# Redesigning a nanobody against a DUF503 domain-containing protein

The target is a DUF503 domain-containing protein from a candidate division Zixibacteria bacterium.

Target sequence: MVTVALRCRLELPGVGSLKEKRRILKSLMARLRNSFNISIAEVGDNDVLRTATLGAAVVANSSSFADQVIAKVVDRIKSEPELILADYQTELY

Starting nanobody, numbered sequentially like the target: QVQLQESGGGLVQAGGSLRLSCAASGQTSSLYLMGWFRQAPGKEREFVALIVLSVGKAYYADSVQGRFTISRDNAETTVYLQMNSLKPEDTAVYYCAADDTGRRVLSGRADYWGQGTQVTVSS

Backbone model:
């Protein structure tokens, strides 16, 4: 059994309010939860208007499968029109 | 591997225009972002403009907003920077940058860099 954590730093340059930021992030996280078997939450920069940090975790029976899930999650985030994936890191446990 | 080649730099009078091009070659199908940074003598390299290749969304530094336009050629993995209303403070070496990993891109770290093209704006 392996757990892989993903930390993503996002930029939201077009956002004008924290309410708008929260709406965008809640929608993204809900869609990711619906598409992938992951735990995901905003874990940093909550009060910073145009920046956010998301944390996610994948539990799998192999690191190869967990990495594939993480890669697909990253690709989905890269396709989002309202934000930029500015940085991400993975860690195996 | 990806190689980036800038072109279009030169000398222009204040208030003039230039159009920079950056052609990407090699394994370009996975590129996420392309953009422009600039570095004036004695200063740190700074962000100018960025485009998300898959969706065409552009972002600009405050100092160039409304004057510069980044665009892309969908067929050839080429991006352009149209620079209008140029000022002497726009004088710098302009670097094309590209990113396929999404790691540290906004901190001025990209996966690939061009060699740079000089833009000089005289008063």
């Amino acid at each position: 059994m392996v757990t892989v954590a993903l930390r993503c730093r996002l930029e939201l340059p077009g956002v004008g309010s924290l309410k708008e930021k929260r709406r965008i992030l809640k929608s993204l996280m809900a869609r990711l939860r619906n598409s992938f078997n992951i735990s995901i939450a905003e874990v940093g920069d909550n009060d910073v208007l145009r920046t956010a940090t998301l944390g996610a975790a994948v539990v799998a029976n192999s690191s190869s499968f967990a990495d594939q899930v993480i890669a697909k999650v990253v690709d989905r985030i890269k396709s989002e029109p309202e934000l930029i994936l500015a940085d991400y890191q993975t860690e195996l446990y | 591997q990806v190689q980036l080649q800038e072109s279009g730099g030169g000398l222009v009078q204040a208030g003039g225009s230039l159009r920079l091009s950056c052609a990407a070659s090699g394994q370009t199908s996975s590129l996420y972002l392309m953009g422009w940074f600039r570095q004036a003598p004695g200063k740190e390299r700074e962000f100018v403009a960025l485009i998300v290749l898959s969706v065409g969304k552009a972002y600009y530094a405050d100092s160039v907003q409304g004057r510069f336009t980044i665009s892309r050629d969908n067929a050839e993995t080429t991006v352009y920077l149209q620079m209008n209303s140029l000022k002497p403070e726009d004088t710098a070496v302009y670097y094309c940058a590209a990113d396929d990993t999404g790691r540290r891109v906004l901190s001025g770290r990209a996966d690939y860099w061009g060699q740079g093209t000089q833009v000089t704006v005289s008063s």

Every structure here, and every gain, loss or neutral effect, is a computational estimate, not a measurement.

## Tyr59→Val + Gly102→Ala + Arg103→Tyr

How do one CDR2 and two CDR3 replacements compare with the starting nanobody, our first reference? They rank worse, and no reliable binding arrangement emerges. In the reference, Tyr59 rests against the target's Pro13 and Ile84, Gly102 forms backbone hydrogen bonds with its Asp87 and Tyr88, and Arg103 lies against Tyr88. Such close backbone pairing may leave little room for alanine, but no single cause is isolated.

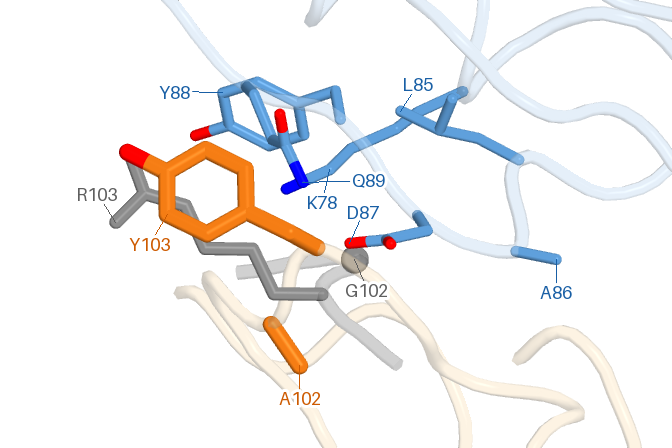
Gly102→Ala and Arg103→Tyr are laid onto the earlier pose near target Lys78 and Leu85 to Gln89, with old side chains gray, new ones orange and target residues blue. These views use one predicted model apiece and draw its polar contacts as dashes; the text follows the consensus of the predictions, so the two can differ.

## Ser54→Pro + Val55→Pro

What do adjacent prolines do in CDR2? The calculation disfavors them and cannot place the nanobody with certainty. Ser54 and Val55 only graze the target's Lys78 and Ser79, respectively, so lost contacts explain little. Proline restricts the backbone and removes its amide hydrogen, which may distort the loop.

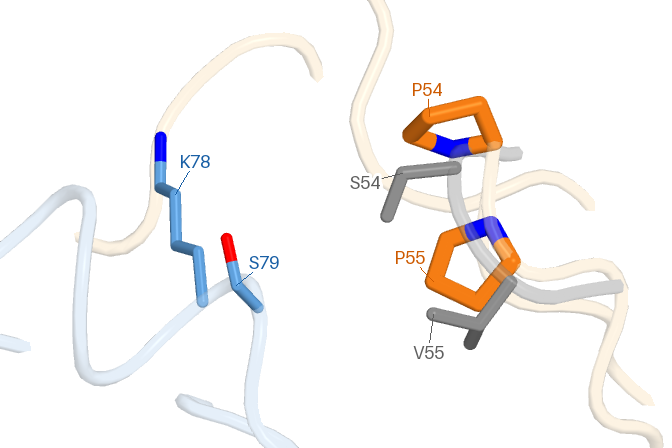
Ser54→Pro and Val55→Pro are shown with target Lys78 and Ser79.

## Tyr32→Ala + Leu106→Gly

What if side chains shrink in both CDR1 and CDR3? The result is a predicted loss, with no dependable model of the complex. Tyr32 normally lies against the target's Lys78 and Leu85 and hydrogen-bonds to the Leu85 backbone, while Leu106 covers its Glu11 and Ala86. Alanine and glycine probably leave both patches bare.

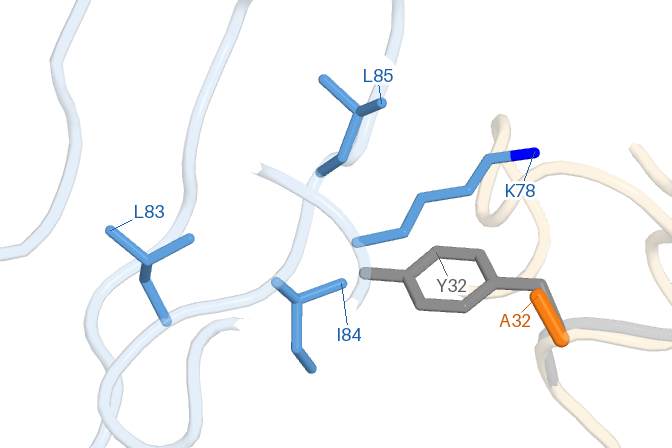
Tyr32→Ala is laid onto the earlier pose near target Lys78, Ile84 and Leu85.

## Arg104→Tyr

Can an aromatic ring stand in for this CDR3 arginine? The replacement is predicted to be harmless, though it is not kept. Tyrosine preserves the backbone pairing with the target's Ala86. The backbone hydrogen bond to target Asp87 disappears, while the nanobody's Arg103 gains one to the backbone of target Tyr88. Position 104 makes its contacts through the main chain, which may be why its charge is dispensable.

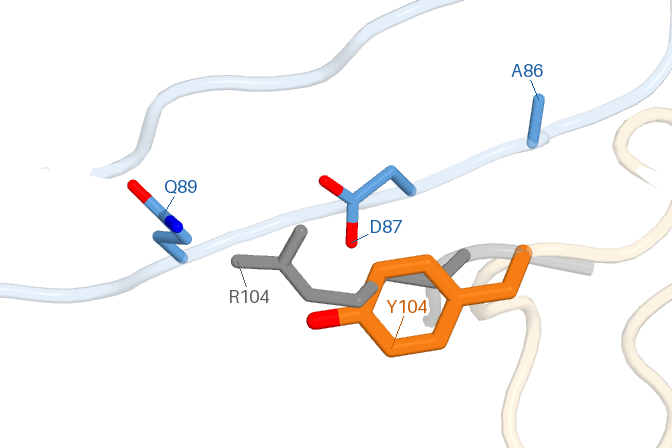
Arg104→Tyr is shown with target Ala86, Asp87 and Gln89.

## Val55→Thr + Tyr59→Ile

How does CDR2 respond to this pair? It ranks better and becomes the reference. Val55 only skimmed the target's Ser79, whereas Thr55 settles against its Pro81. Ile59 retains target Ile84 and trades Pro13 for Glu11, while the nanobody's Lys57 now lies against target Pro13, Glu82 and Ile84. Removing the bulky ring may let the loop sit closer, although the two replacements cannot be credited separately.

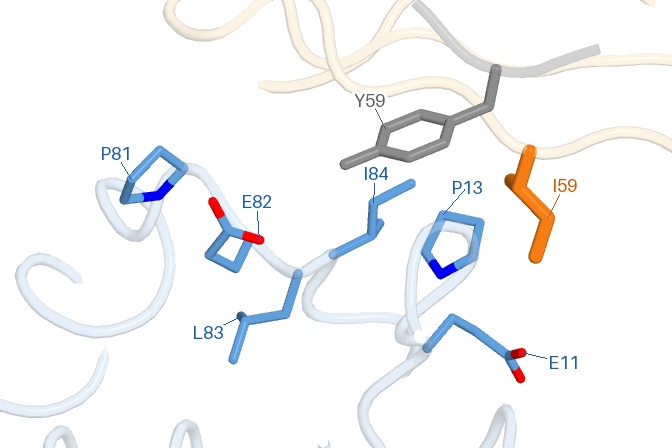
Tyr59→Ile is shown with target Glu11, Pro13 and Pro81 to Ile84.

## Leu106→Ile

Does it matter where this CDR3 side chain branches? The ranking hardly moves, and the reference keeps leucine. Isoleucine still meets the target's Glu11 but gives up Ala86. A hydrophobic group of similar size seems sufficient here.

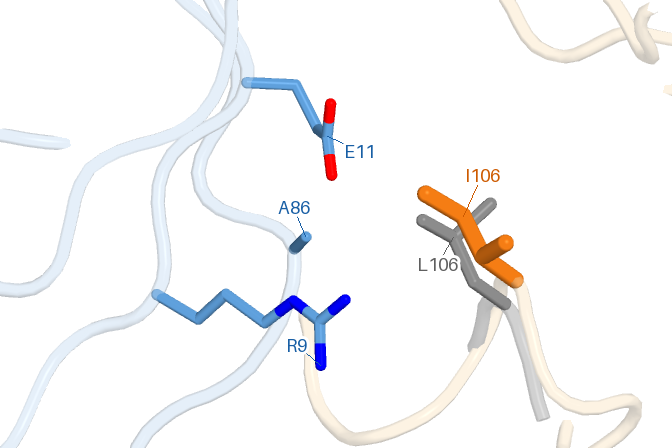
Leu106→Ile is shown with target Arg9, Glu11 and Ala86.

## Tyr32→Phe + Arg104→Gly + Val105→Ile

What follows when CDR1 loses a hydroxyl and CDR3 changes twice? A large predicted loss follows, and the binding geometry becomes uncertain. Phenylalanine lacks the group with which Tyr32 bonds to the target's Leu85 backbone. Glycine may loosen the loop where Arg104's backbone bonds to target Asp87, and isoleucine adds bulk where Val105 just brushes target Ala86. Any of these could contribute.

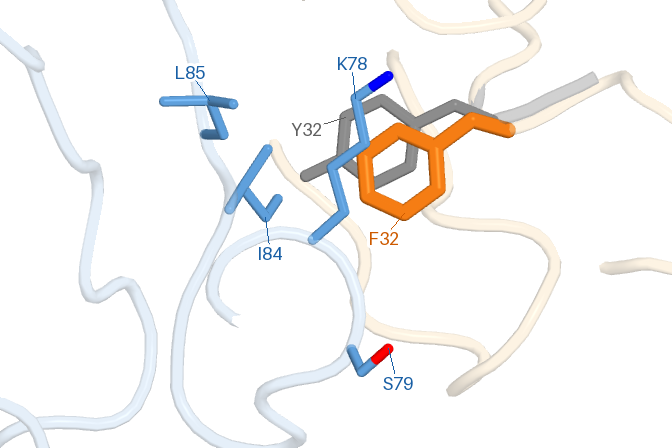
Tyr32→Phe is laid onto the earlier pose near target Lys78, Ser79, Ile84 and Leu85.

## Lys57→Arg + Ala58→Phe + Arg103→Pro

How do two larger CDR2 residues fare alongside a CDR3 proline? Their combined effect is predicted to be neutral, so the reference stands. Arg57 retains lysine's contacts and adds a hydrogen bond to the target's Pro81 backbone. Phe58, like alanine, stays at the fringe of target Pro13 and Ile84. Pro103 loses arginine's bond to the target's Tyr88 backbone but lies along Leu85 to Tyr88, and the nanobody's Thr101 gains a backbone bond to Tyr88. These changes may cancel out.

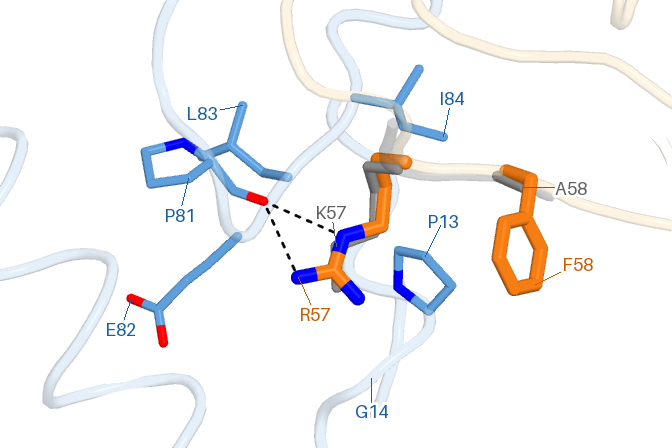
Lys57→Arg and Ala58→Phe are shown with target Pro13, Gly14 and Pro81 to Ile84.

## Tyr32→Trp + Arg104→Thr

What about a larger ring in CDR1 with a shorter residue in CDR3? This design ranks far worse and yields no trustworthy placement. Tryptophan may not reproduce Tyr32's fit against the target's Lys78 and Leu85. Threonine, which branches next to the main chain, could also disturb the backbone bond from position 104 to target Asp87.

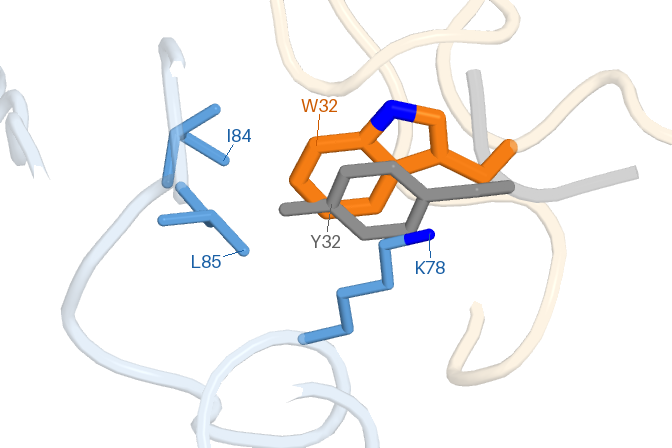
Tyr32→Trp is shown with target Lys78, Ile84 and Leu85.

## Tyr32→Leu + Thr101→Asn + Gly102→Thr

Can an aliphatic residue in CDR1 accompany two polar replacements in CDR3? The calculation strongly disfavors the combination and leaves its position unresolved. Leucine cannot make Tyr32's side-chain hydrogen bond to the target's Leu85. Thr101 and Gly102 touch the region around target Tyr88 only lightly in this reference, though replacing glycine could still alter the loop's shape.

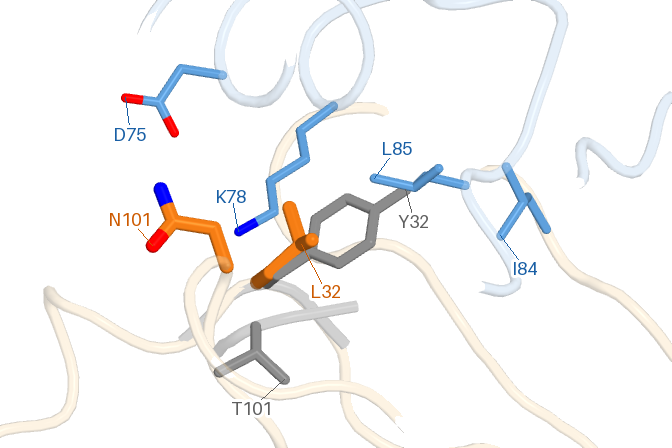
Tyr32→Leu and Thr101→Asn are laid onto the earlier pose near target Asp75, Lys78, Ile84 and Leu85.

## Leu33→Val + Thr55→Val + Leu106→Ile

What does one modest replacement in each CDR add up to? Together they are predicted to be very harmful, with no credible docking. Leu33 only skirts the target's Ile84 and Leu85, Thr55 rests on its Pro81, and Leu106 covers its Glu11 and Ala86. Ile106 was tolerated alone and Val55 was present at the start, so suspicion falls on Val33 or on the combination. The contacts do not settle it.

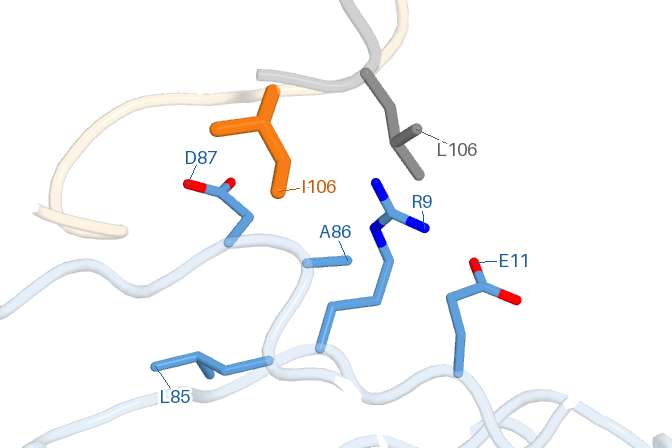
Leu106→Ile is shown with target Arg9, Glu11 and Leu85 to Asp87.

## Ile59→Leu

Does moving a branch matter in CDR2? Here it brings a large predicted gain and a new reference. Leu59 keeps the target's Glu11 and exchanges Ile84 for Pro13. Elsewhere in the nanobody, Leu50 takes up target Ile84, Lys57 hydrogen-bonds to the target's Pro13 backbone, and Val105 closes onto target Ala86. Since the two isomers are equal in size, leucine's shape probably lets the surrounding interface seat better.

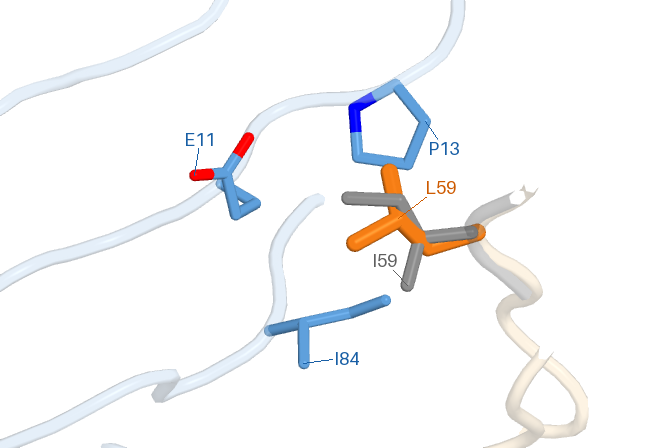
Ile59→Leu is shown with target Glu11, Pro13 and Ile84.

## Arg104→Ser

Is a small polar side chain enough at this CDR3 position? Serine is predicted to destabilize the complex. Arginine's backbone bonds to the target's Ala86 and Asp87 vanish, and neighboring Val105 loses both its backbone bond and its packing with Ala86. Because tyrosine was tolerated, a large side chain may help hold this backbone in position regardless of charge.

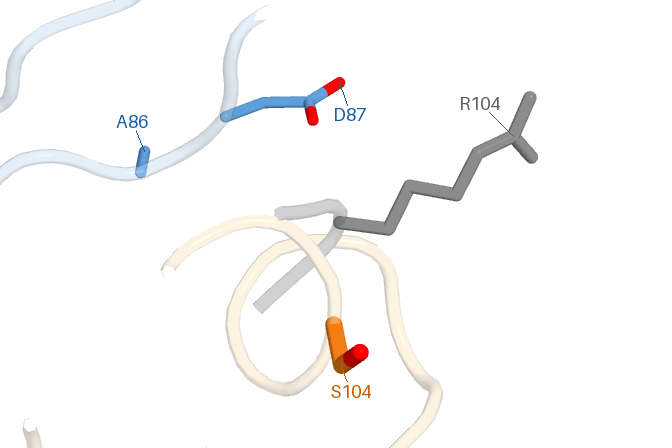
Arg104→Ser is shown with target Ala86 and Asp87.

## Asp100→Glu

What does lengthening this CDR3 acid by one carbon do? It is predicted to be helpful, and Glu100 joins the reference. Both residues hydrogen-bond through their backbone to the target's Lys78, so the contacts do not explain the gain.

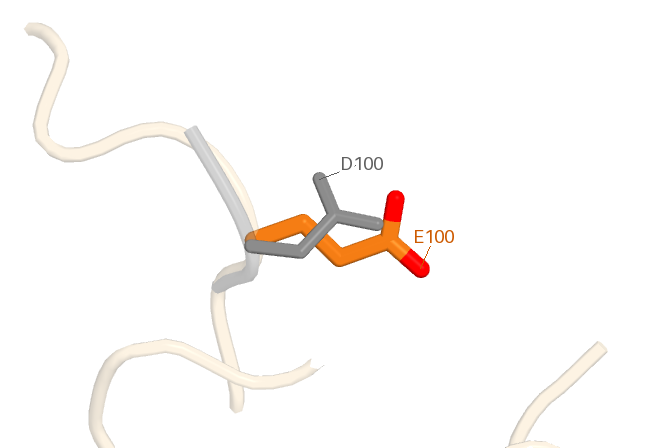
Asp100→Glu is shown with no target residue close enough to be drawn.

## Tyr32→Thr

Can a smaller hydroxyl-bearing residue serve in CDR1? Threonine ranks far worse, and the model no longer settles on a binding mode. It is probably too short to cover the target's Lys78 and Leu85 or reach the Leu85 backbone. With nothing else changed, this step shows directly that position 32 matters to the prediction.

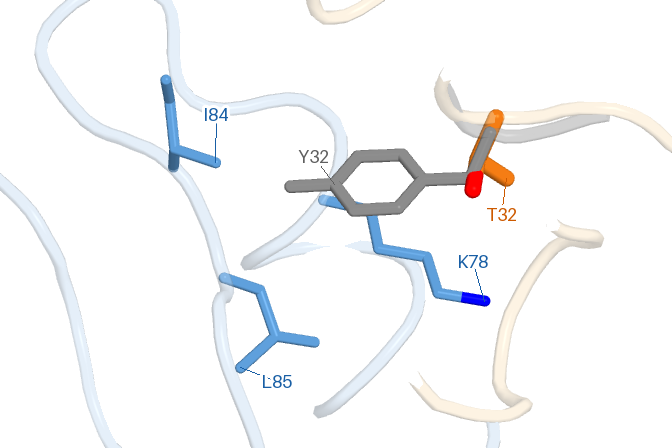
Tyr32→Thr is laid onto the earlier pose near target Lys78, Ile84 and Leu85.

## Ser54→Val + Lys57→Arg + Ser107→Glu

How do two CDR2 replacements combine with an added acid in CDR3? They are predicted to stabilize the complex, and all three enter the reference. Val54, like serine, only grazes the target's Lys78. Arg57 retains target Pro13, Glu82 and Ile84, while the hydrogen bond shifts from the Pro13 backbone to that of Pro81. Where Ser107 had no lasting contact, Glu107 approaches target Asp87, a potentially repulsive pairing. Arginine is a plausible contributor, but its earlier combination was neutral and it is never tested alone.

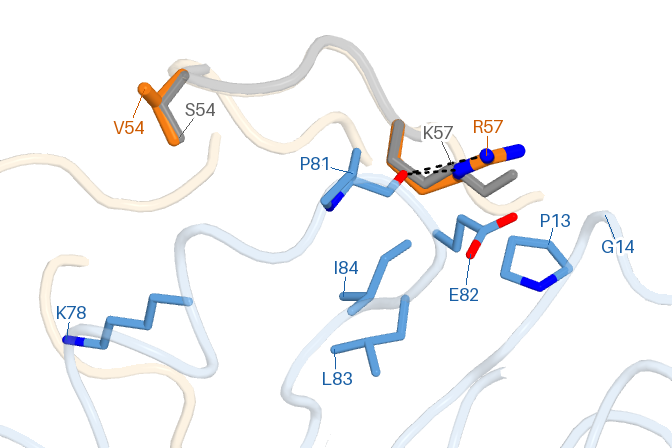
Lys57→Arg and Ser54→Val are shown with target Pro13, Gly14, Lys78 and Pro81 to Ile84.

## Thr55→Val + Arg57→Lys + Leu59→Tyr

What happens when three CDR2 positions return to their starting residues? The predicted loss is large. Val55 keeps the target's Pro81 but loses Ser79. Lys57 touches target Pro81, Glu82 and Ile84 but gives up Pro13 and the bond to the Pro81 backbone. Tyr59 retains only target Glu11. Neither 57 nor 59 now covers Pro13, which may account for part of the drop.

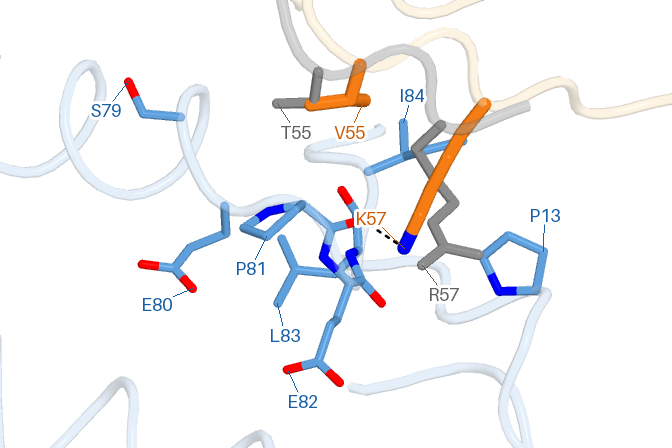
Arg57→Lys and Thr55→Val are shown with target Pro13 and Ser79 to Ile84.

## Tyr32→Asn + Leu59→Ala + Leu106→Pro

How does the nanobody fare with a smaller residue in each CDR? It ranks far worse, with no well-defined complex. Asparagine lacks Tyr32's broad face against the target's Lys78 and Leu85, and alanine is unlikely to span its Glu11 and Pro13. Proline may reshape the backbone where Leu106 meets target Glu11 and Ala86. Their individual costs are unknown.

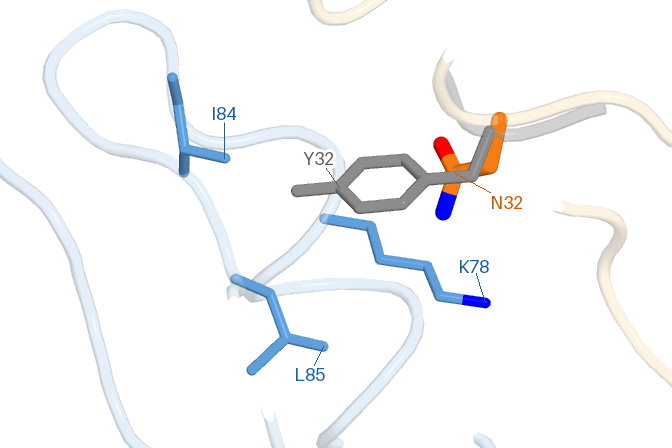
Tyr32→Asn is laid onto the earlier pose near target Lys78, Ile84 and Leu85.

## Tyr32→Leu + Leu59→Trp + Gly102→Asp

What if CDR1 loses a ring, CDR2 gains one and CDR3 takes another acid? The set is heavily disfavored, and its docking is uncertain. Leu32 removes the hydroxyl that bonds to the target's Leu85, and Trp59 may crowd its Glu11 and Pro13. Asp102 adds bulk and negative charge where glycine pairs with the backbone of target Asp87, itself acidic. Each is a possible cause.

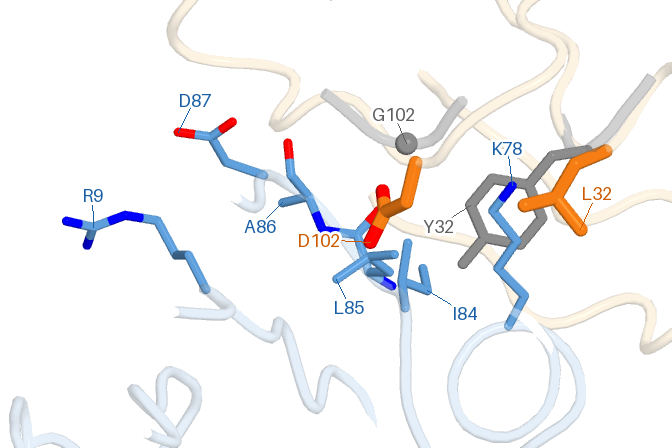
Tyr32→Leu and Gly102→Asp are laid onto the earlier pose near target Lys78 and Ile84 to Asp87.

## The resulting nanobody and what the target favors

The best design carries Ser54→Val + Val55→Thr + Lys57→Arg + Tyr59→Leu + Asp100→Glu + Ser107→Glu. It ranks far better than the start, and its interface is predicted with confidence.

Final sequence: QVQLQESGGGLVQAGGSLRLSCAASGQTSSLYLMGWFRQAPGKEREFVALIVLVTGRALYADSVQGRFTISRDNAETTVYLQMNSLKPEDTAVYYCAADETGRRVLEGRADYWGQGTQVTVSS

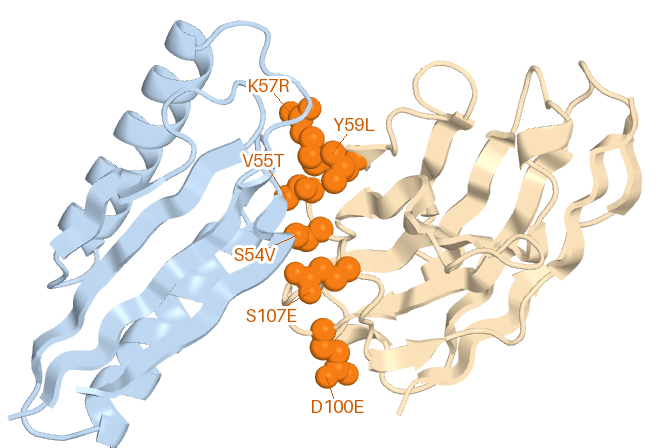
The final complex shows the target in pale blue, the nanobody in pale orange and the side chains that differ from the start as orange spheres.

In CDR1, the predictions favor Tyr32, with its ring against the target's Lys78 and Leu85 and its hydroxyl bonded to the Leu85 backbone. Every design lacking it ranks worse, although only threonine is tested alone.

In CDR2, they favor nonpolar cover for the target's Pro13 and Ile84. Leu59, beside target Glu11 and Pro13, has the clearest support, while Leu50 and Val52 cover Ile84. Thr55 against target Ser79 and Pro81, and the long Arg57 that bonds to the Pro81 backbone, are supported only in combinations.

In CDR3, they favor a backbone that pairs with the target's strand at Ala86 and Asp87. That suggests keeping Gly102, a large residue such as arginine or tyrosine at 104, Val105, and leucine or isoleucine at 106. Glutamate is preferred to aspartate at 100 for unclear reasons, and Glu107 has no demonstrated benefit of its own.

The predictions argue against replacing Tyr32, shrinking 104 to serine or placing prolines at both 54 and 55. Less certainly, they discourage any side chain at 102, and either a bulky ring or a very small residue at 59.